Side-chain swaps in a nanobody against a probable nicotinate-nucleotide adenylyltransferase

The target, a probable nicotinate-nucleotide adenylyltransferase from Fusobacteriaceae: MERIGVYGGSFNPVHTGHVNIIKYVLENMKLDRLIVIPVGCPSHKDNLLLNGNKRIKLLEVACKDIDKVTISDIEIKNKGVSHTYDTLLNLKKKYKDAIFYEIIGEDSADYLHEWKDYEKMVKECKFVVLKRNGYAYRAEHENIIVLESPLYRYSSTEIRERLKKGLDITGMVPRKVHEIIIKEKLYR

The starting binder, a 122-residue nanobody: EVQLVESGGGLVQAGGSLRLFCAASGFTSSSYITAWLRQAPGKRREWVAMIGARGYALYADSVKDRFTISRDNAKNTVSLQMNSLKPEDTAIYFCAAVDYNRIFSLDDFEHWGQGTQVTVSS

Predicted complex (target, then binder):
């Protein structure tokens, strides 16, 4: 059976922390593939989320040299809000005979039981919880795997705030991503 | 559009209490985590407390047992009751929110308020 990781997020923009997580999970979970899925745009009028195609472009550039990564537009093509369970069902139709691993942070994991479809999802995939040192998260189901991860210090919110103020973001994003952000004046 | 508006900040003496409010509007999903963060002068923004749509609350160690976060779904407000205040609690307090039906990070909240000043005098 193919071991497929799923890593969702806004990636607004993708940063060095995201890239480090991608590499770390591919190695430590021995995945055959990691599907990176930027969320679609939920807002129609006050769009703070960079265009979906632009976020795909940045992700492709950020992950160019990383084997086994697939950048998917599955949620961007969806007109409605994409919940993680609905995306999982669509992925299961496309990748038959696979075990899916949903990659989530400890912040999200503390609220798994409040997710709309948690009871169904936990029976149909595994969750990989990225736990930072010093957090007391405890897995409540056999399909929840806790993986200790290195602390990273980057935030897309901080990057966007710095760009709006004309402040430097060197080292916060991959160099080629940085070049595109500056050239195309993204987040200004 | 999503808007978060903080209120209830002010000056209080050490040992006193203060209640902050975060009024939320414009959400297209009912599945949002609301958090309070704070930033003291010259310091990085730090997480204080979080609450899910169903009321599950989490606290930073530095405020545990002194602060209580709660929500009122009828008014679309989240409040932070701050008791036994110390001078080190002096900061701008921000309300922030994120959709929890997908992965999120405390450092990448989708929506932010403007902040409200809390000053604790000794």
């Amino acid at each position: 059976m193919e071991r497929i990781g799923v890593y969702g997020g806004s990636f607004n923009p993708v940063h060095t922390g995201h890239v480090n997580i991608i590499k770390y999970v591919l190695e430590n979970m021995k995945l055959d593939r990691l599907i990176v899925i930027p969320v679609g745009c939920p807002s129609h009028k006050d769009n703070l989320l960079l265009n979906g195609n632009k976020r795909i472009k940045l992700l492709e550039v950020a992950c160019k040299d990383i084997d086994k990564v697939t950048i998917s537009d599955i949620e961007i093509k969806n007109k409605g809000v994409s919940h993680t369970y609905d995306t999982l069902l669509n992925l299961k139709k496309k990748y038959k005979d696979a075990i899916f691993y949903e990659i989530i942070g400890e912040d999200s994991a503390d609220y798994l039981h409040e997710w709309k479809d948690y009871e169904k999802m936990v029976k149909e995939c595994k969750f990989v919880v990225l736990k930072r040192n010093g957090y007391a998260y405890r897995a409540e189901h056999e399909n929840i795997i806790v993986l200790e991860s290195p602390l990273y210090r980057y935030s897309s919110t901080e990057i966007r705030e710095r760009l709006k103020k004309g402040l430097d973001i060197t080292g916060m994003v991959p160099r080629k991503v940085h070049e595109i952000i500056i050239k195309e004046k993204l987040y200004r | 559009e999503v808007q978060l508006v903080e209120s209830g900040g002010g000056l209080v003496q050490a040992g006193g209490s203060l209640r902050l409010f975060c009024a939320a509007s414009g959400f297209t999903s009912s599945s949002y985590i609301t958090a309070w963060l704070r930033q003291a002068p010259g310091k990085r923004r730090e997480w204080v407390a979080m609450i899910g749509a169903r009321g599950y609350a989490l606290y930073a160690d530095s405020v545990k047992d002194r602060f209580t976060i709660s929500r009122d779904n009828a008014k679309n407000t989240v409040s932070l009751q701050m008791n036994s205040l110390k001078p080190e609690d002096t900061a701008i307090y921000f309300c922030a929110a994120v959709d929890y039906n997908r992965i999120f990070s405390l450092d990448d909240f989708e929506h932010w308020g403007q902040g409200t000043q809390v000053t604790v005098s000794s």

In the starting model, the binder's CDR1 and CDR2 loops lie against a helical stretch of the target that includes D110, Y111, H113 and E114. CDR3 reaches target W115, H83 and T84, the strand residues G8 and I104, and the helical pair D107 and S108. The binder's framework meets target T157 and E158. Numbering runs sequentially along each chain and follows no antibody scheme.

All structures and binding effects here are computed predictions, not measurements. Each mutant is compared with its parent, the best design up to that point.

1. L58D+D108F comes out behind in the prediction. In the parent, binder L58 rests against target D110 and Y111, and binder D108 forms a salt bridge with target R160. The mutant has no reliably modelled pose, so its contacts are unknown. An aspartate at 58 may repel target D110, and phenylalanine cannot keep the salt bridge, so either swap could be responsible.

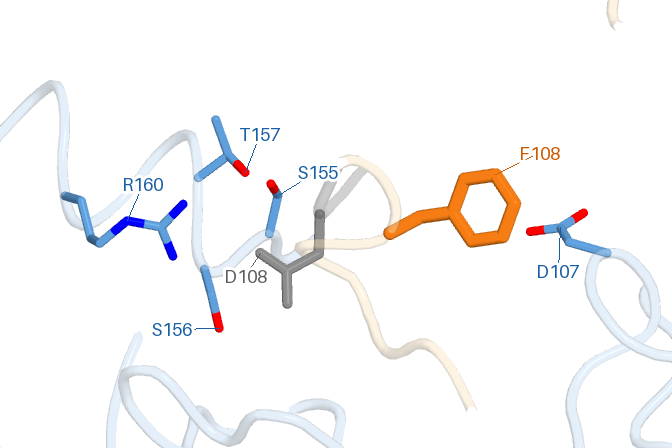
Binder D108F, laid onto the parent's pose near target S155, T157 and R160, with the old side chain gray, the new one orange and target residues blue. Throughout, dashed lines are the polar contacts of just the one model drawn; the discussion ignores those that don't recur across predictions.

2. I33L+I103R comes out ahead in the prediction and becomes the parent. Binder position 33 lies against target Y111 with either side chain. Binder I103 touches target G8 and I104, whereas R103 touches G8 and T84 and forms salt bridges with target E75 and E102. Nearby, binder R102 gains contact with target V81, and binder Y100 loses its packing against target W115. Arginine's reach to the acidic groups is a plausible source of the gain, though the two swaps are not tested separately.

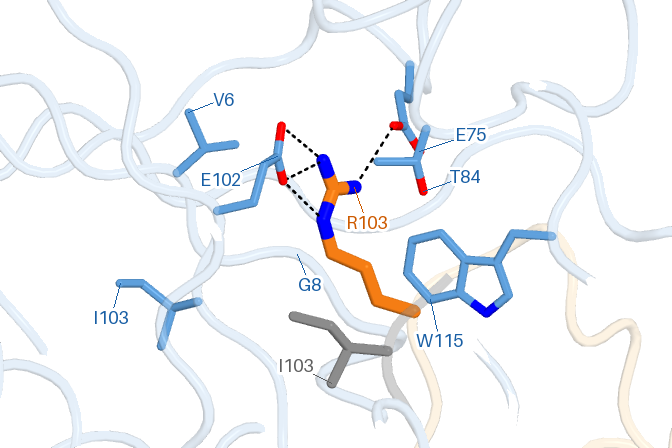
Binder I103R among target G8, E75, T84, E102 and W115.

3. With Y56R, the prediction is about level, and the parent stays. Binder Y56 lies against target Y111 and H113. R56 keeps the packing and backbone hydrogen bond with Y111, gives up H113, and adds a salt bridge to target D110 and a hydrogen bond to its backbone. Binder R102 also loses target V81. The gains and losses may simply cancel.

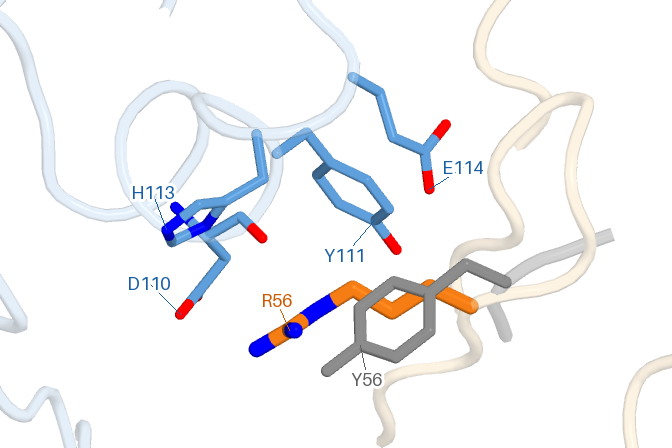
Binder Y56R beside target D110, Y111, H113 and E114.

4. R102Q+D107L falls behind in the prediction. Binder R102 touches target V39 and V81, while the shorter Q102 keeps only V81. Binder D107 sits against target S155 and makes a backbone hydrogen bond to target T157, but L107 only grazes S155. A new backbone hydrogen bond from binder A53 to target E114 apparently does not make up for thinner contact at both positions.

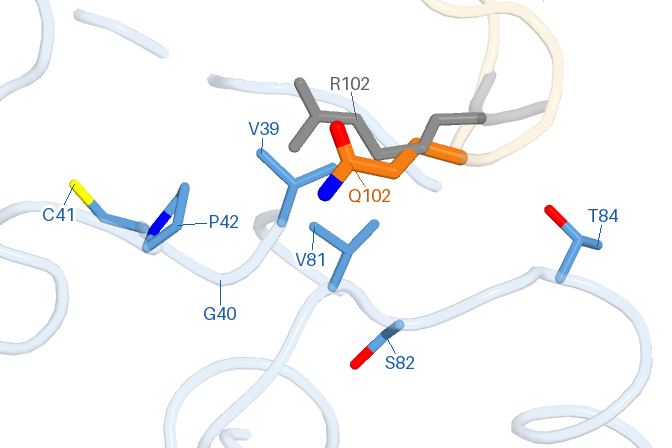
Binder R102Q near target V39, P42, V81 and T84.

5. The prediction puts F104V behind the parent. Binder F104 lies against target D107 and S108, with a backbone hydrogen bond to S108. The valine mutant cannot be placed with confidence. A small, beta-branched side chain probably fails to cover the surface that the flat ring covers.

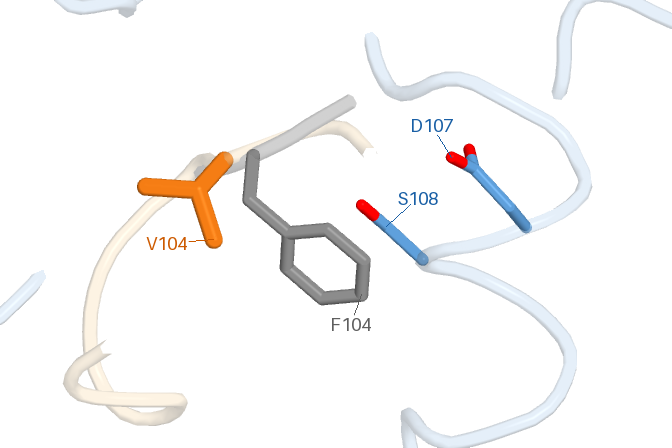
Binder F104V next to target D107 and S108.

6. A57T comes out behind in the prediction. Binder A57 only brushes target Y111, and the mutant yields no dependable pose, so the contacts do not explain the result. One possibility is that this part of CDR2 has little room for a larger side chain.

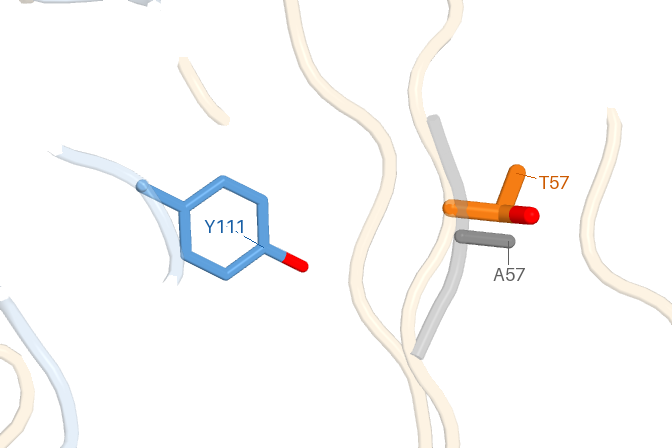
Binder A57T beside target Y111.

7. Y100D+F104R trails the parent in the prediction. Binder Y100 rests on target E114 and makes a backbone hydrogen bond to target W115, while binder F104 covers target D107 and S108. No trustworthy pose shows what replaces these contacts. Aspartate near target E114 could be repelled, and the loss of the F104 ring may cost something too, but the effects cannot be separated.

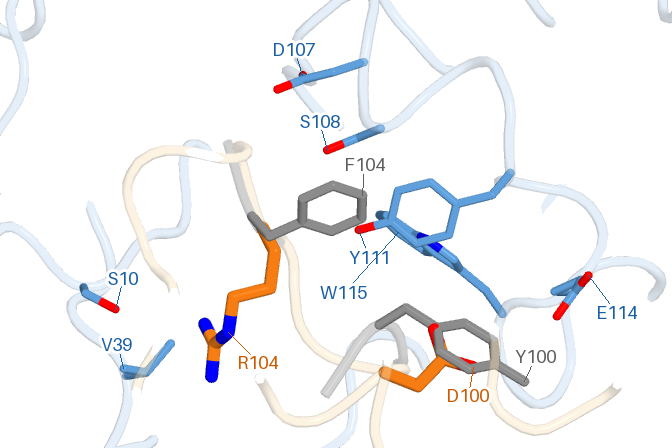
Binder Y100D+F104R with target D107, S108, E114 and W115.

8. For L58I+N101G, the mutant lands behind in the prediction. In the parent, binder L58 touches target D110 and Y111, and binder N101 touches target H83 and K116 and hydrogen-bonds to the K116 backbone. The mutant's placement is uncertain. Glycine removes the side chain that makes that bond and may loosen CDR3, while isoleucine's different branching may fit less well at 58.

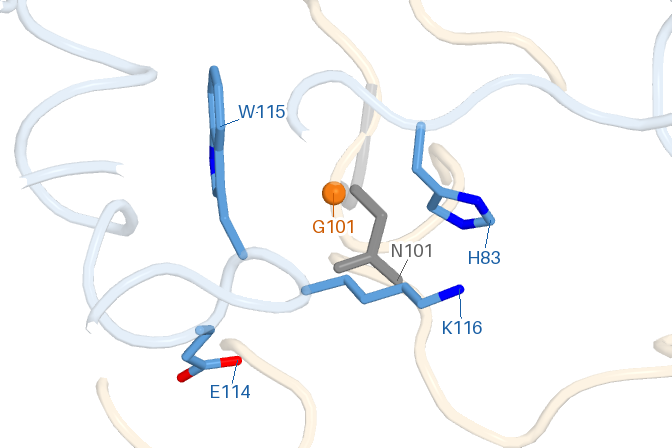
Binder N101G near target H83, E114, W115 and K116.

9. A57L ends up behind in the prediction. The parent's A57 has only a glancing contact with target Y111, and the leucine mutant has no reliable pose to inspect. Both a polar and a nonpolar replacement have now lost here, which suggests a limit on size or loop shape.

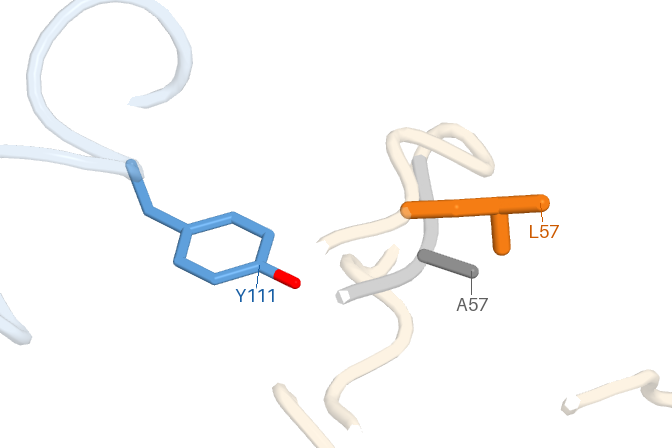
Binder A57L beside target Y111.

10. R103Q+F104G comes out far behind in the prediction. Binder R103 pairs with target E75 and E102, and binder F104 covers target D107 and S108. The mutant cannot be reliably positioned, but neutral glutamine cannot form salt bridges and glycine has no side chain to pack. Losing two adjacent anchors at once would account for a large drop, although each swap's share is unknown.

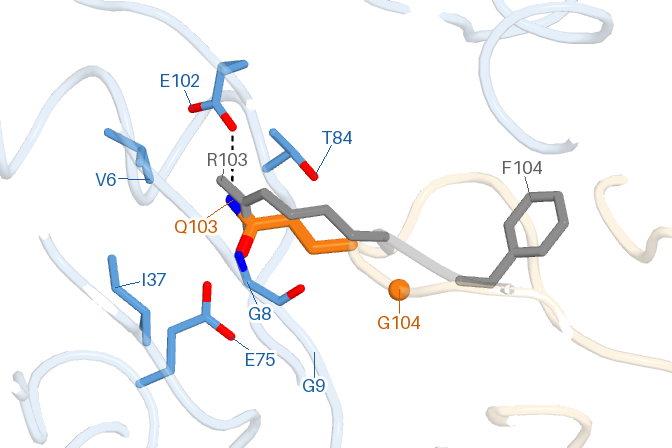
Binder R103Q+F104G with target G8, E75, T84 and E102.

11. Y100N moves far ahead in the prediction and becomes the parent, joining I33L+I103R. Binder Y100 leans on target E114, whereas N100 hydrogen-bonds to the E114 backbone and keeps the backbone bond to target W115. CDR2 also engages more closely, with binder A53 and R54 gaining hydrogen bonds to target E114, although binder R102 loses target V81. The small, neutral amide seems to satisfy the target backbone while letting both loops close around E114.

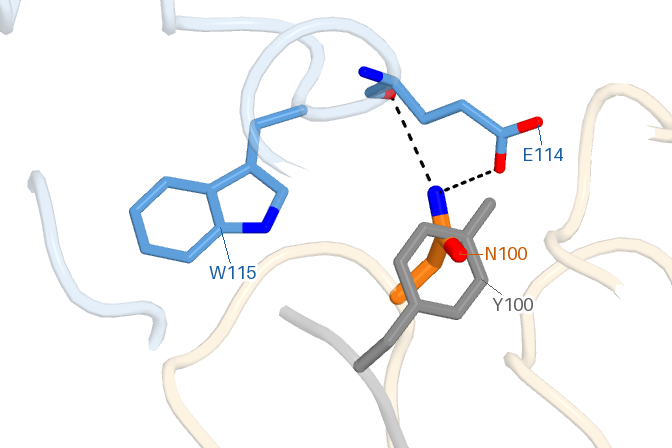
Binder Y100N next to target E114 and W115.

12. N101S drops far behind in the prediction. Like N101, binder S101 touches target H83 and bonds backbone to backbone with target T84. It adds a hydrogen bond to H83 but loses the one to the backbone of target K116. Binder R54, G55 and Y56 each lose a contact with target E114, while binder Y32 gains a hydrogen bond to target S43. Serine may be too short to reach K116, with consequences that spread to CDR2.

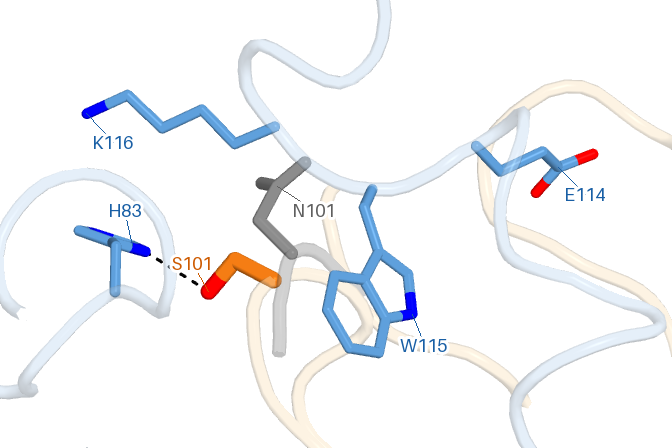
Binder N101S near target H83, E114, W115 and K116.

13. The prediction places L58K+N101D ahead, and both swaps are carried forward. Binder K58 keeps leucine's packing against target D110 and Y111 and adds a salt bridge to D110. Binder D101 keeps asparagine's contacts with target H83, T84 and the K116 backbone, and now packs against K116 as well. Each swap preserves the old contacts and brings a complementary charge close, so either or both may contribute.

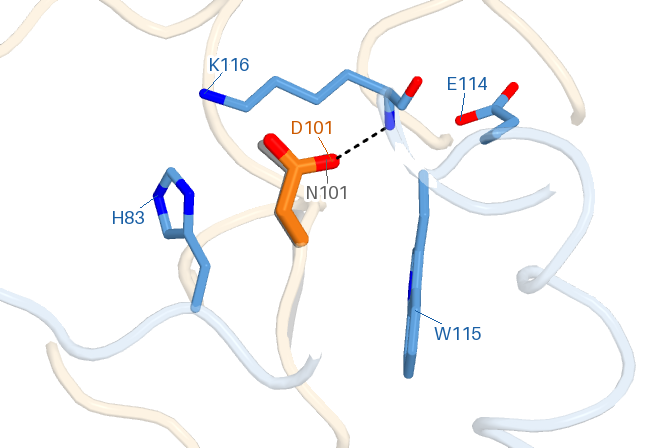
Binder N101D near target H83, E114, W115 and K116.

14. A53P comes out far behind in the prediction. Binder A53 makes a backbone hydrogen bond to target E114, whereas P53 merely rests against it. Proline lacks a backbone NH and restricts loop shape, and either feature could explain the loss. CDR3 changes too: binder D99 loses target V81, and binder R103 loses a hydrogen bond to target T84 and its contact with W115, though binder D101 gains a backbone bond to T84.

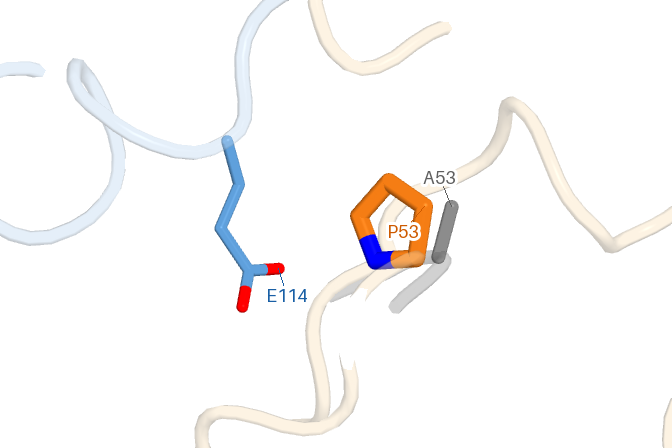
Binder A53P beside target E114.

15. S31N comes out about even in the prediction and is not kept. Neither side chain at this CDR1 position holds a steady contact with the target, which fits the lack of change. Elsewhere, binder D108 gains packing against target S10, and binder D101 loses its packing against target K116.

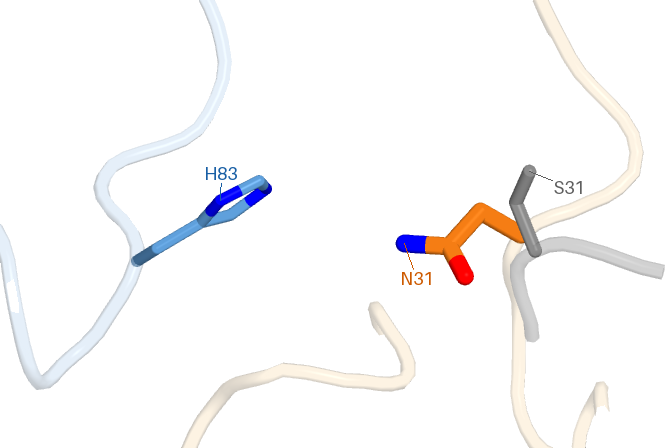
Binder S31N with target H83.

The best design is mutant 13, which carries I33L+L58K+Y100N+N101D+I103R. It comes out far ahead of the start in the prediction, and its interface is modelled with confidence.

Its sequence: EVQLVESGGGLVQAGGSLRLFCAASGFTSSSYLTAWLRQAPGKRREWVAMIGARGYAKYADSVKDRFTISRDNAKNTVSLQMNSLKPEDTAIYFCAAVDNDRRFSLDDFEHWGQGTQVTVSS

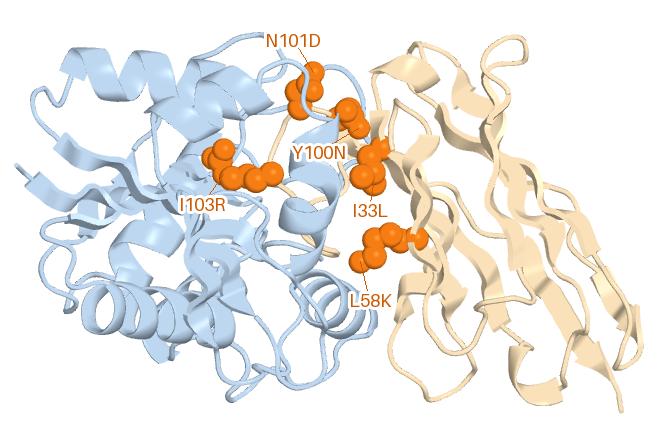
The whole final complex, with the target pale blue, the binder pale orange and the side chains that differ from the start as orange spheres.

The predictions favor a binder whose CDR3 positions 100 to 104 carry much of the interface. Asparagine at 100, bonding to the backbone of target E114, is the clearest single gain. Position 101 suits aspartate or asparagine, which reach the backbone of target K116. Position 103 appears to want a long, positive side chain for target E75 and E102, although it is only changed alongside another position. At 104, phenylalanine is favored over target D107 and S108.

In CDR2, the predictions favor alanine at 53, with its backbone free to bond to target E114, and alanine at 57. Lysine at 58 beside target D110 and, in CDR1, leucine at 33 against target Y111 both fit, though each arrives with a partner swap. Binder D107 and D108 seem worth keeping for their modelled hydrogen bonds, the former to target S155, S156 and T157 and the latter to target S10. The predictions argue against proline at 53, larger side chains at 57, shorter ones at 101, and removal of the ring at 104.